Antibody Fv substitutions against an EexN family lipoprotein

The target is an EexN family lipoprotein from Gammaproteobacteria: MKKLLLTLPFAALLTACGPASVEDLMEDPEKLGKILEDCSMKMAQGKDTNTEECQNAYEAQKRMAGNMMEGMMKQMGL

The starting Fv, numbered sequentially along each chain: VH: QITLKESGPTLVKPTQTLTLTCTFSGFSLNTPGVYMSWIRQPPGKALEWLASILHSGSQYYNPSLKSRLTVTKDTSKNQVVLTMTNMDPVDTATYYCARLFLFLVIYWGQGTLVTVSS VL: DIQMTQSPSSLSTSVGDRVTITCRASQDIDTNLAWYQQKPGKAPKLLIYDASKLVSGVASRFSGSGSGTDFTFTISSLQPEDVATYFCQQYGFLPPTFGQGTKLEIK

All structures and binding changes described here are computed predictions, not laboratory measurements.

Trial 1. Would the light-chain V55->E variant bind better or worse than the template, meaning the best design so far? Result: worse, by prediction, so the starting Fv remains the template. Light-chain V55, in CDR-L2, grazes target M69 and M73. With glutamate there, the antibody cannot be placed on the target with confidence, so its new contacts are unknown. A charge is probably unwelcome beside two nonpolar methionines.

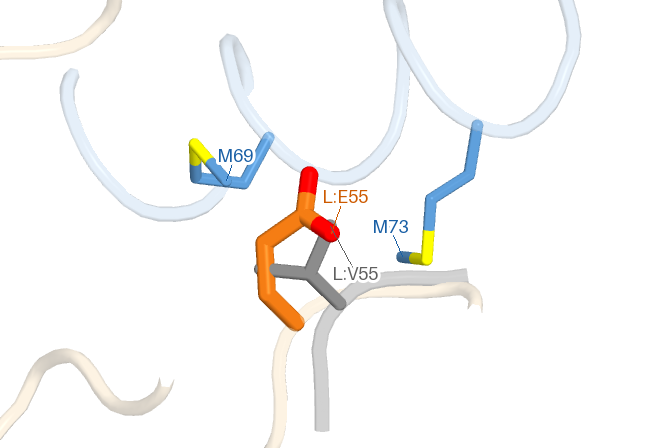
Light-chain V55->E beside target M69 and M73, with the old side chain gray, the new one orange and target residues blue. Dashes in these pictures mark polar contacts in a single prediction; the description keeps to bonds found in a majority of the models.

Trial 2. Is heavy-chain L104->E a good idea or a bad idea for binding? Result: predicted binding drops, and leucine stays. This CDR-H3 leucine makes only marginal contact with target M69, and the glutamate variant has no reliable modelled arrangement. One plausible reading is that a carboxylate near this methionine would give up water without finding a partner for its charge.

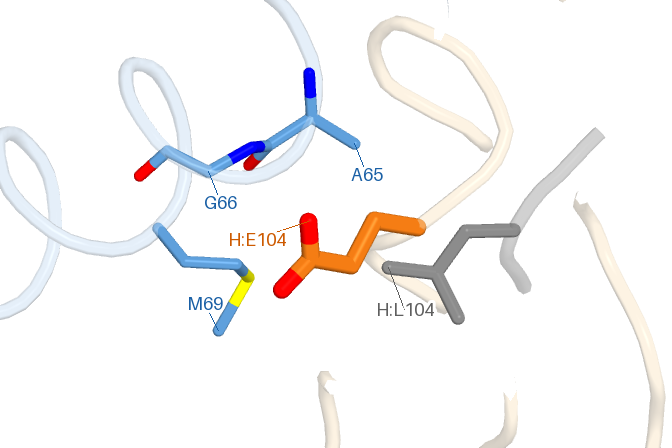
Heavy-chain L104->E, overlaid on the template's pose, with target A65, G66 and M69.

Trial 3. Is light-chain L94->V expected to enhance or reduce affinity? Result: it is expected to do neither, and the template stands. Leucine in CDR-L3 rests against target E37 and S40; valine keeps the E37 contact and the backbone hydrogen bond to S40. Elsewhere, heavy-chain L54 meets target E30 while heavy-chain L102 leaves target M64. In this template, the gains and losses may cancel.

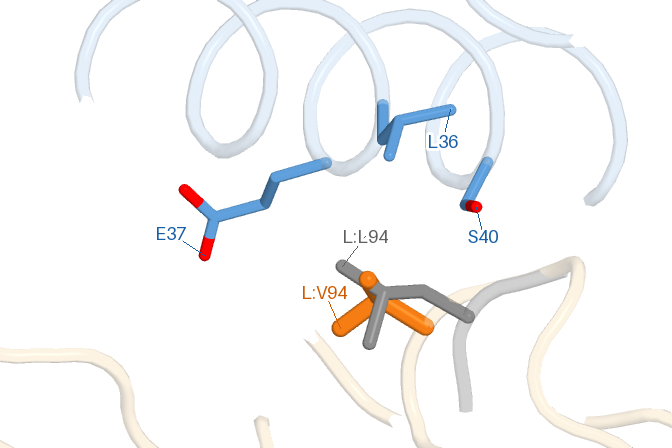
Light-chain L94->V with target L36, E37 and S40.

Trial 4. Does heavy-chain Y107->M push affinity up or down? Result: neither direction, the prediction suggests, so tyrosine stays. The CDR-H3 tyrosine lies against target M72, whereas methionine finds no consistent partner. Since the contact disappears without evident cost, it seems to contribute little.

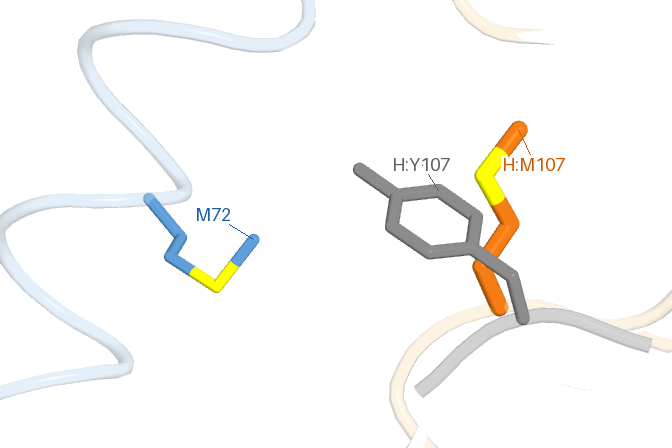
Heavy-chain Y107->M with target M72.

Trial 5. Would light-chain F93->L bind better or worse than the template? Result: about the same in the prediction, and it is not adopted. Phenylalanine in CDR-L3 touches target M43 and Y58, while leucine reaches only Y58. Other contacts shift too: heavy-chain K66 gains a salt bridge to target E37, for example, and heavy-chain F101 trades target M64 and A65 for M69. The even outcome may hide offsetting changes.

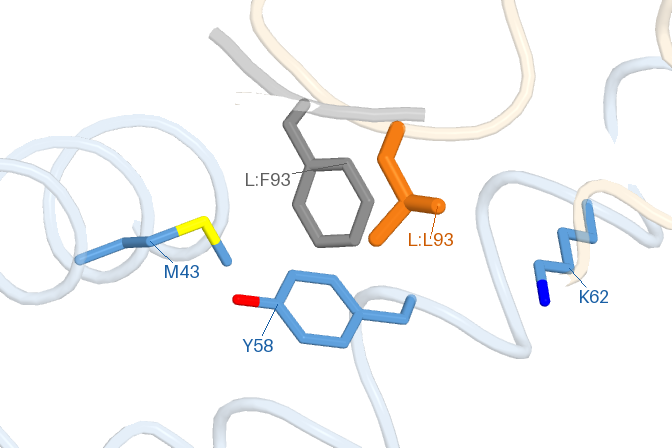
Light-chain F93->L with target M43, Y58 and K62.

Trial 6. How about light-chain V55->L, good or bad for binding? Result: neither, really; modelled binding holds steady and valine stays. The longer leucine turns a glancing approach to target M69 and M73 into real packing against M69. Set beside the glutamate trial, this suggests that the site accepts nonpolar side chains without rewarding a little extra size.

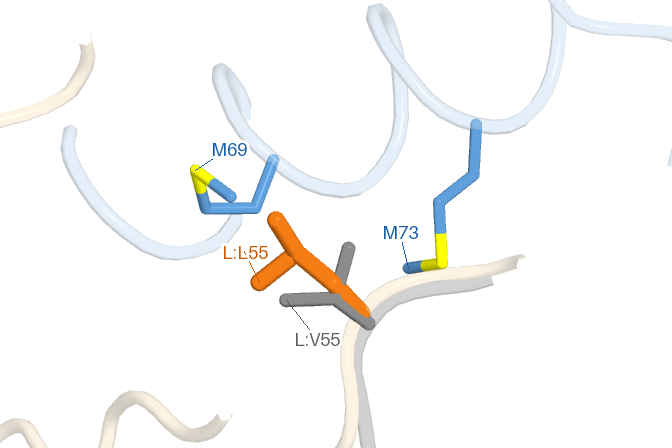
Light-chain V55->L with target M69 and M73.

Trial 7. Should light-chain S56->Y be affinity-enhancing or affinity-reducing? Result: it is expected to be neither, and serine stays. This CDR-L2 serine contacts target M73, while tyrosine reaches target L78, in a loop at the end of the chain. Exchanging one nonpolar partner for another apparently brings no net benefit.

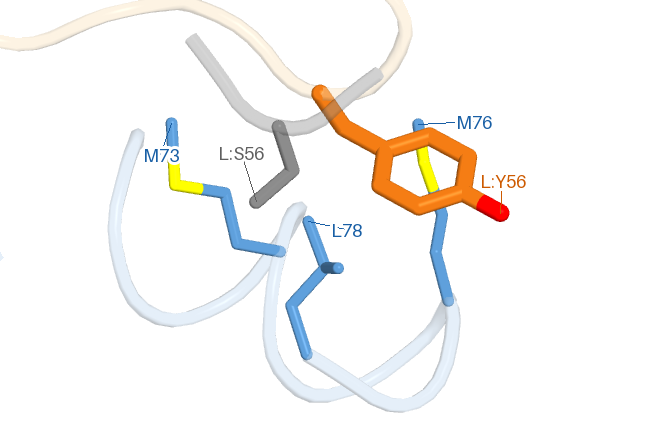
Light-chain S56->Y with target M73, M76 and L78.

Trial 8. Which way does light-chain G92->M move affinity? Result: predicted affinity goes up by a large margin, and this variant becomes the template. Glycine in CDR-L3 only brushes target Y58 and Q61. Methionine packs against Y58 and makes a backbone hydrogen bond to Q61, while heavy-chain I106 gains contact with target M68. The likely benefit is that a flexible, nonpolar side chain covers an aromatic surface that glycine leaves bare.

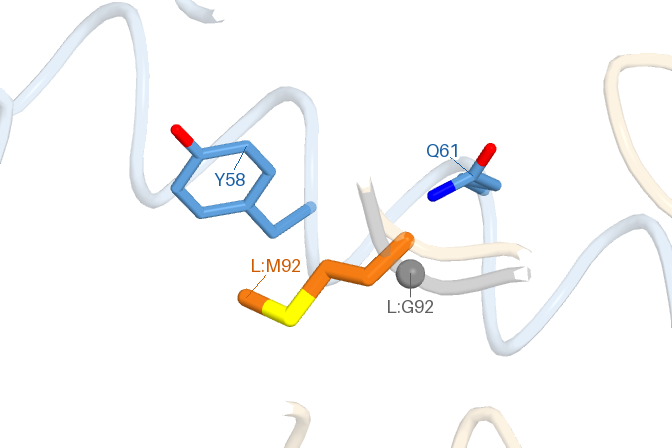
Light-chain G92->M with target Y58 and Q61.

Trial 9. Would light-chain Y49->M bind better or worse than this template? Result: it is predicted to bind worse, and tyrosine stays. This framework tyrosine now spans target M69 and M73; methionine contacts A65 and M69 instead. Heavy-chain I106 also loses target M72, light-chain L46 loses target M69, and light-chain M92 loses its bond to target Q61. Nonpolar character alone seems insufficient here, perhaps because reaching M73 matters.

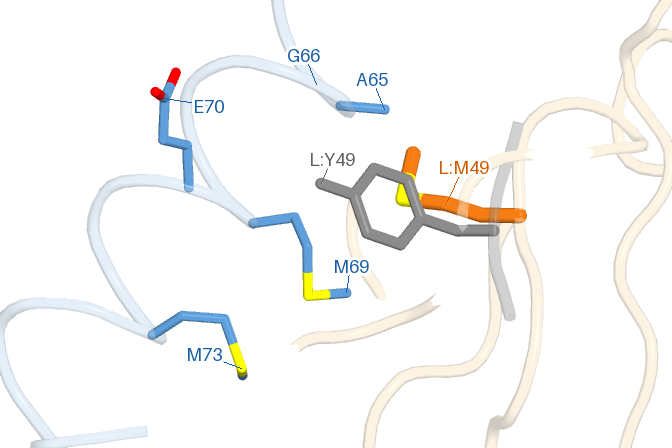
Light-chain Y49->M with target A65, G66, M69, E70 and M73.

Trial 10. Is light-chain Y49->F a good or a bad move for binding? Result: computed binding drops, so the template is unchanged. Phenylalanine keeps the ring and the contact with target M69, but lacks the hydroxyl and no longer touches target M73. Both replacements at this position lose M73, which supports the inference that tyrosine's full reach is useful.

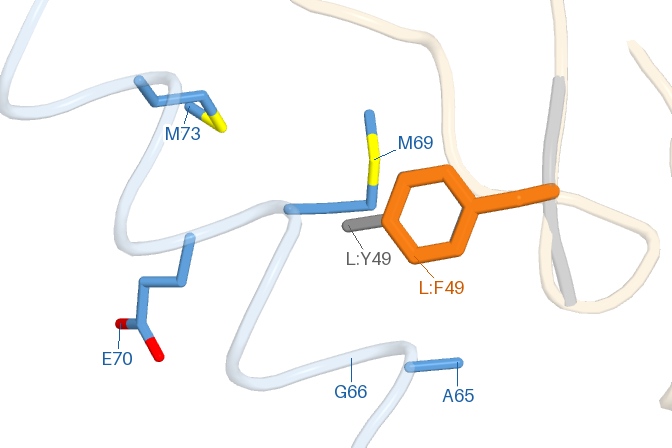
Light-chain Y49->F with target A65, G66, M69, E70 and M73.

Trial 11. Is light-chain L54->W expected to strengthen or weaken binding? Result: neither is expected, and leucine stays. At this CDR-L2 position, both side chains scarcely reach target M73. Added bulk presumably achieves little when it is not directed at the target.

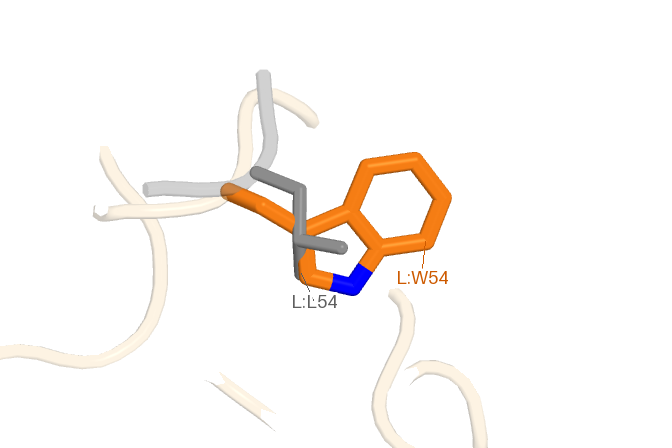
Light-chain L54->W, with no target residue near enough to be drawn.

Trial 12. Does light-chain F93->Y send affinity up or down? Result: predicted affinity stays about level, and phenylalanine is retained. Both rings lie against target M43 and Y58, and the added hydroxyl gains no hydrogen bond to the target. The same small chemical difference that matters at light-chain position 49 seems unimportant here.

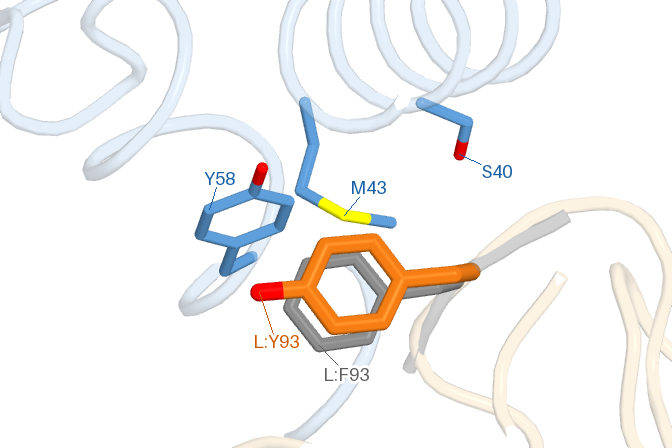
Light-chain F93->Y with target S40, M43 and Y58.

Trial 13. Would the light-chain Q27->M variant bind more or less tightly than the template? Result: about the same, as modelled, so glutamine stays. Either side chain at this CDR-L1 position leans on target M43. The two are similar in length, and making the existing contact less polar appears to add nothing.

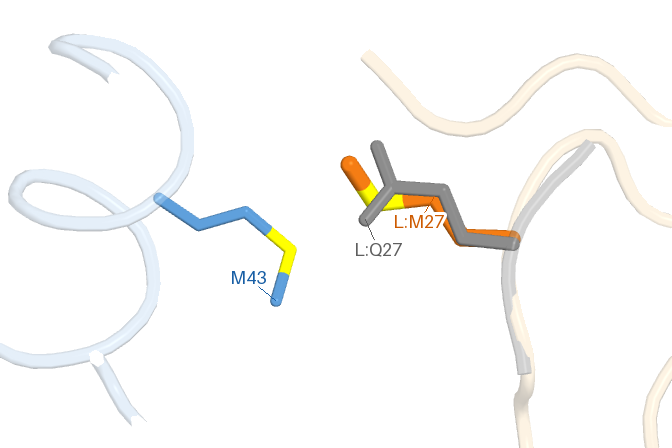
Light-chain Q27->M with target M43.

Trial 14. What of heavy-chain Y60->K, good idea or bad? Result: neither; predicted binding holds steady and tyrosine stays. The CDR-H2 tyrosine packs against target G33 and E37 and hydrogen-bonds to the backbone of K34. Lysine keeps only E37, adding a salt bridge to it. Hydrogen bonds from heavy-chain S58 to target E30 and light-chain M92 to target Q61 disappear, as does heavy-chain I106's contact with target M68. The charge pair may simply repay these losses.

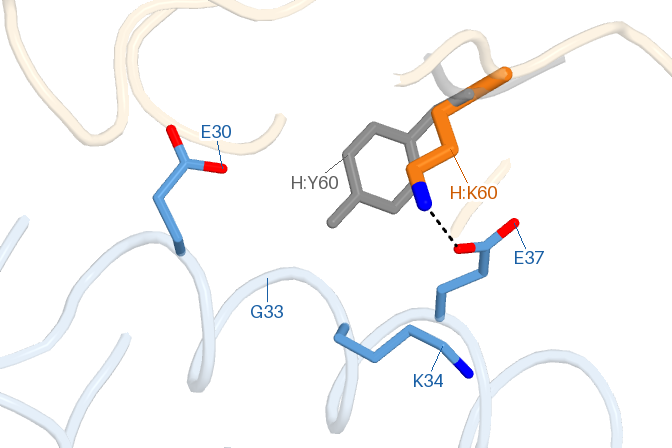
Heavy-chain Y60->K with target E30, G33, K34 and E37.

Trial 15. Is light-chain N32->F likely to enhance or reduce affinity? Result: it is expected to enhance it, and joins light-chain M92 in the template. Asparagine in CDR-L1 just skims target K62, whereas phenylalanine settles against Y58, Q61 and K62. A ring can cover both an aromatic neighbour and the hydrocarbon stems of polar residues. That probably outweighs the accompanying losses, which include light-chain F93's contact with target Y58 and light-chain M92's bond to target Q61.

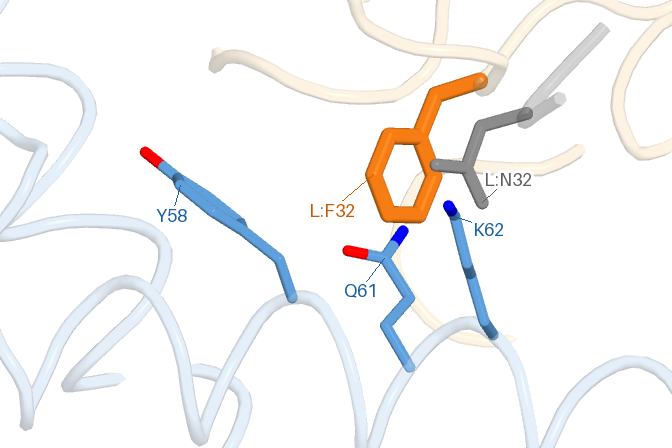
Light-chain N32->F with target Y58, Q61 and K62.

Trial 16. Would you say light-chain F93->I pushes affinity up or down? Result: down, according to the prediction, and phenylalanine stays. In this template it contacts target S40 and M43, and so does isoleucine. Light-chain Q27 loses target M43, while heavy-chain P32 gains target P29. These contacts do not clearly explain the drop. Isoleucine's branching near the backbone may fit poorly, though leucine and tyrosine are tested on earlier templates.

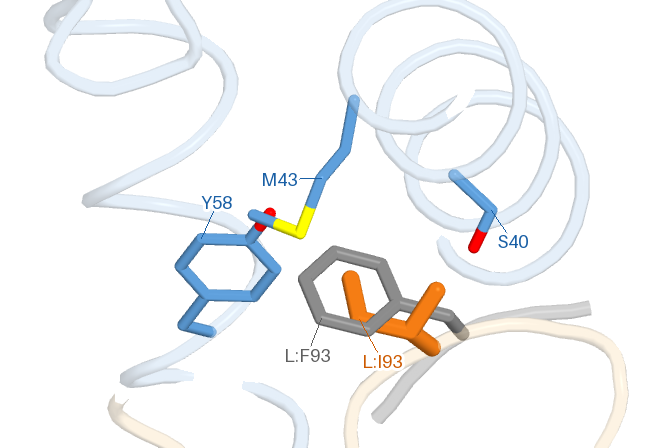
Light-chain F93->I with target S40, M43 and Y58.

Trial 17. Would heavy-chain G33->L bind better or worse than the template? Result: better, by prediction, and the substitution is carried forward. Glycine in CDR-H1 hardly meets target P29, while leucine bridges P29 and M64. Nearby, heavy-chain P32, Y35 and H55 gain contacts with target P29, E37 and E30 respectively, although some others go, including heavy-chain S56's hydrogen bond to target E30. Leucine plausibly fills a nonpolar gap and helps seat the surrounding loops.

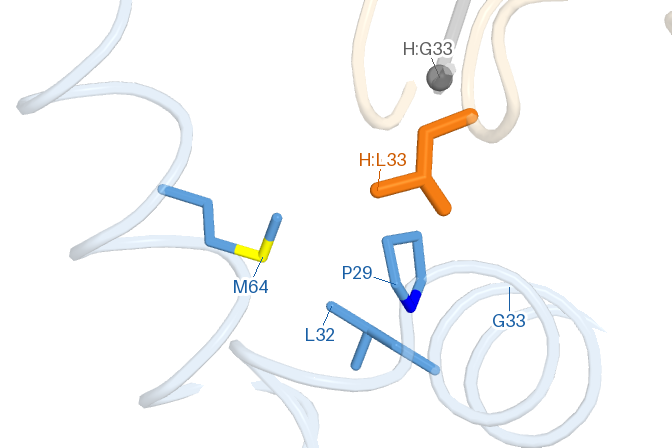
Heavy-chain G33->L, with the earlier binder overlaid on the variant's pose, beside target P29, L32, G33 and M64.

Trial 18. On this template, is light-chain L94->V a good idea or a bad one? Result: predicted binding drops sharply, and leucine stays. Valine preserves the backbone hydrogen bond to target S40 and even adds packing there. However, heavy-chain H55 loses its packing on target E30, and heavy-chain L102, while gaining target L36, loses M64 and its backbone bond to Q61. The damage therefore seems indirect. The same substitution is neutral in trial 3, so tolerance on one template need not transfer to another.

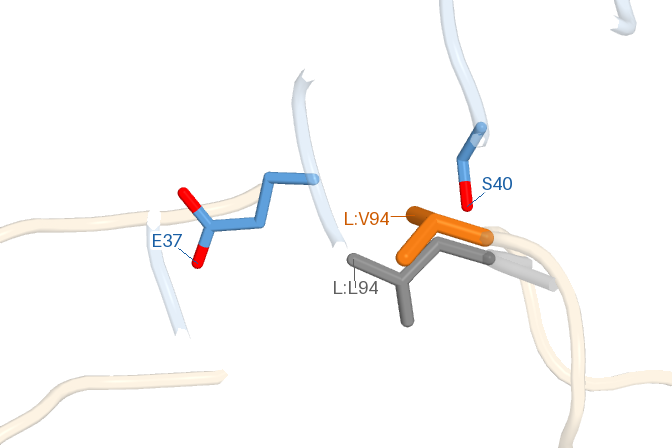
Light-chain L94->V with target E37 and S40.

The best design overall comes from trial 17 and combines light-chain G92->M, light-chain N32->F and heavy-chain G33->L. Its predicted binding is far better than that of the starting Fv, and its interface is modelled with confidence.

Its sequence: VH: QITLKESGPTLVKPTQTLTLTCTFSGFSLNTPLVYMSWIRQPPGKALEWLASILHSGSQYYNPSLKSRLTVTKDTSKNQVVLTMTNMDPVDTATYYCARLFLFLVIYWGQGTLVTVSS VL: DIQMTQSPSSLSTSVGDRVTITCRASQDIDTFLAWYQQKPGKAPKLLIYDASKLVSGVASRFSGSGSGTDFTFTISSLQPEDVATYFCQQYMFLPPTFGQGTKLEIK

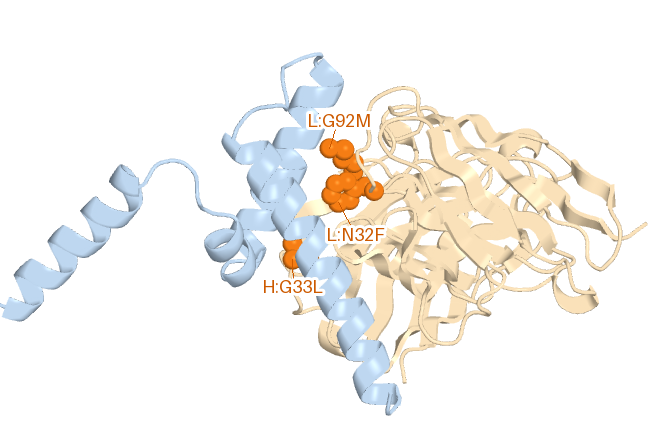
The whole final complex, with the target pale blue, the binder pale orange and side chains that differ from the start as orange spheres.

Against this target, the predictions favor nonpolar side chains where a small residue faces a helix but falls short of it: methionine at light-chain 92 on target Y58, phenylalanine at light-chain 32 across target Y58, Q61 and K62, and leucine at heavy-chain 33 between target P29 and M64. Heavy-chain F101, L102, F103 and I106 supply further nonpolar packing on target L36, M64, A65 and M68, though no trial varies them.

Polar contacts accompany this packing in the model. Light-chain D30 and T31 pair with target K62, heavy-chain Y35 and Y60 with target E37, and heavy-chain H55 with target E30. Backbone hydrogen bonds tie heavy-chain L102 and light-chain Y91 to target Q61, and light-chain L94 to target S40.

The predictions also favor keeping light-chain Y49 and L94, and they disfavor isoleucine at light-chain 93 and glutamate near target M69, whether at light-chain 55 or heavy-chain 104. Extra bulk at light-chain 54 to 56 brings no predicted gain, so larger side chains appear to pay mainly where they add close packing on the target surface around P29 and Y58 to M64.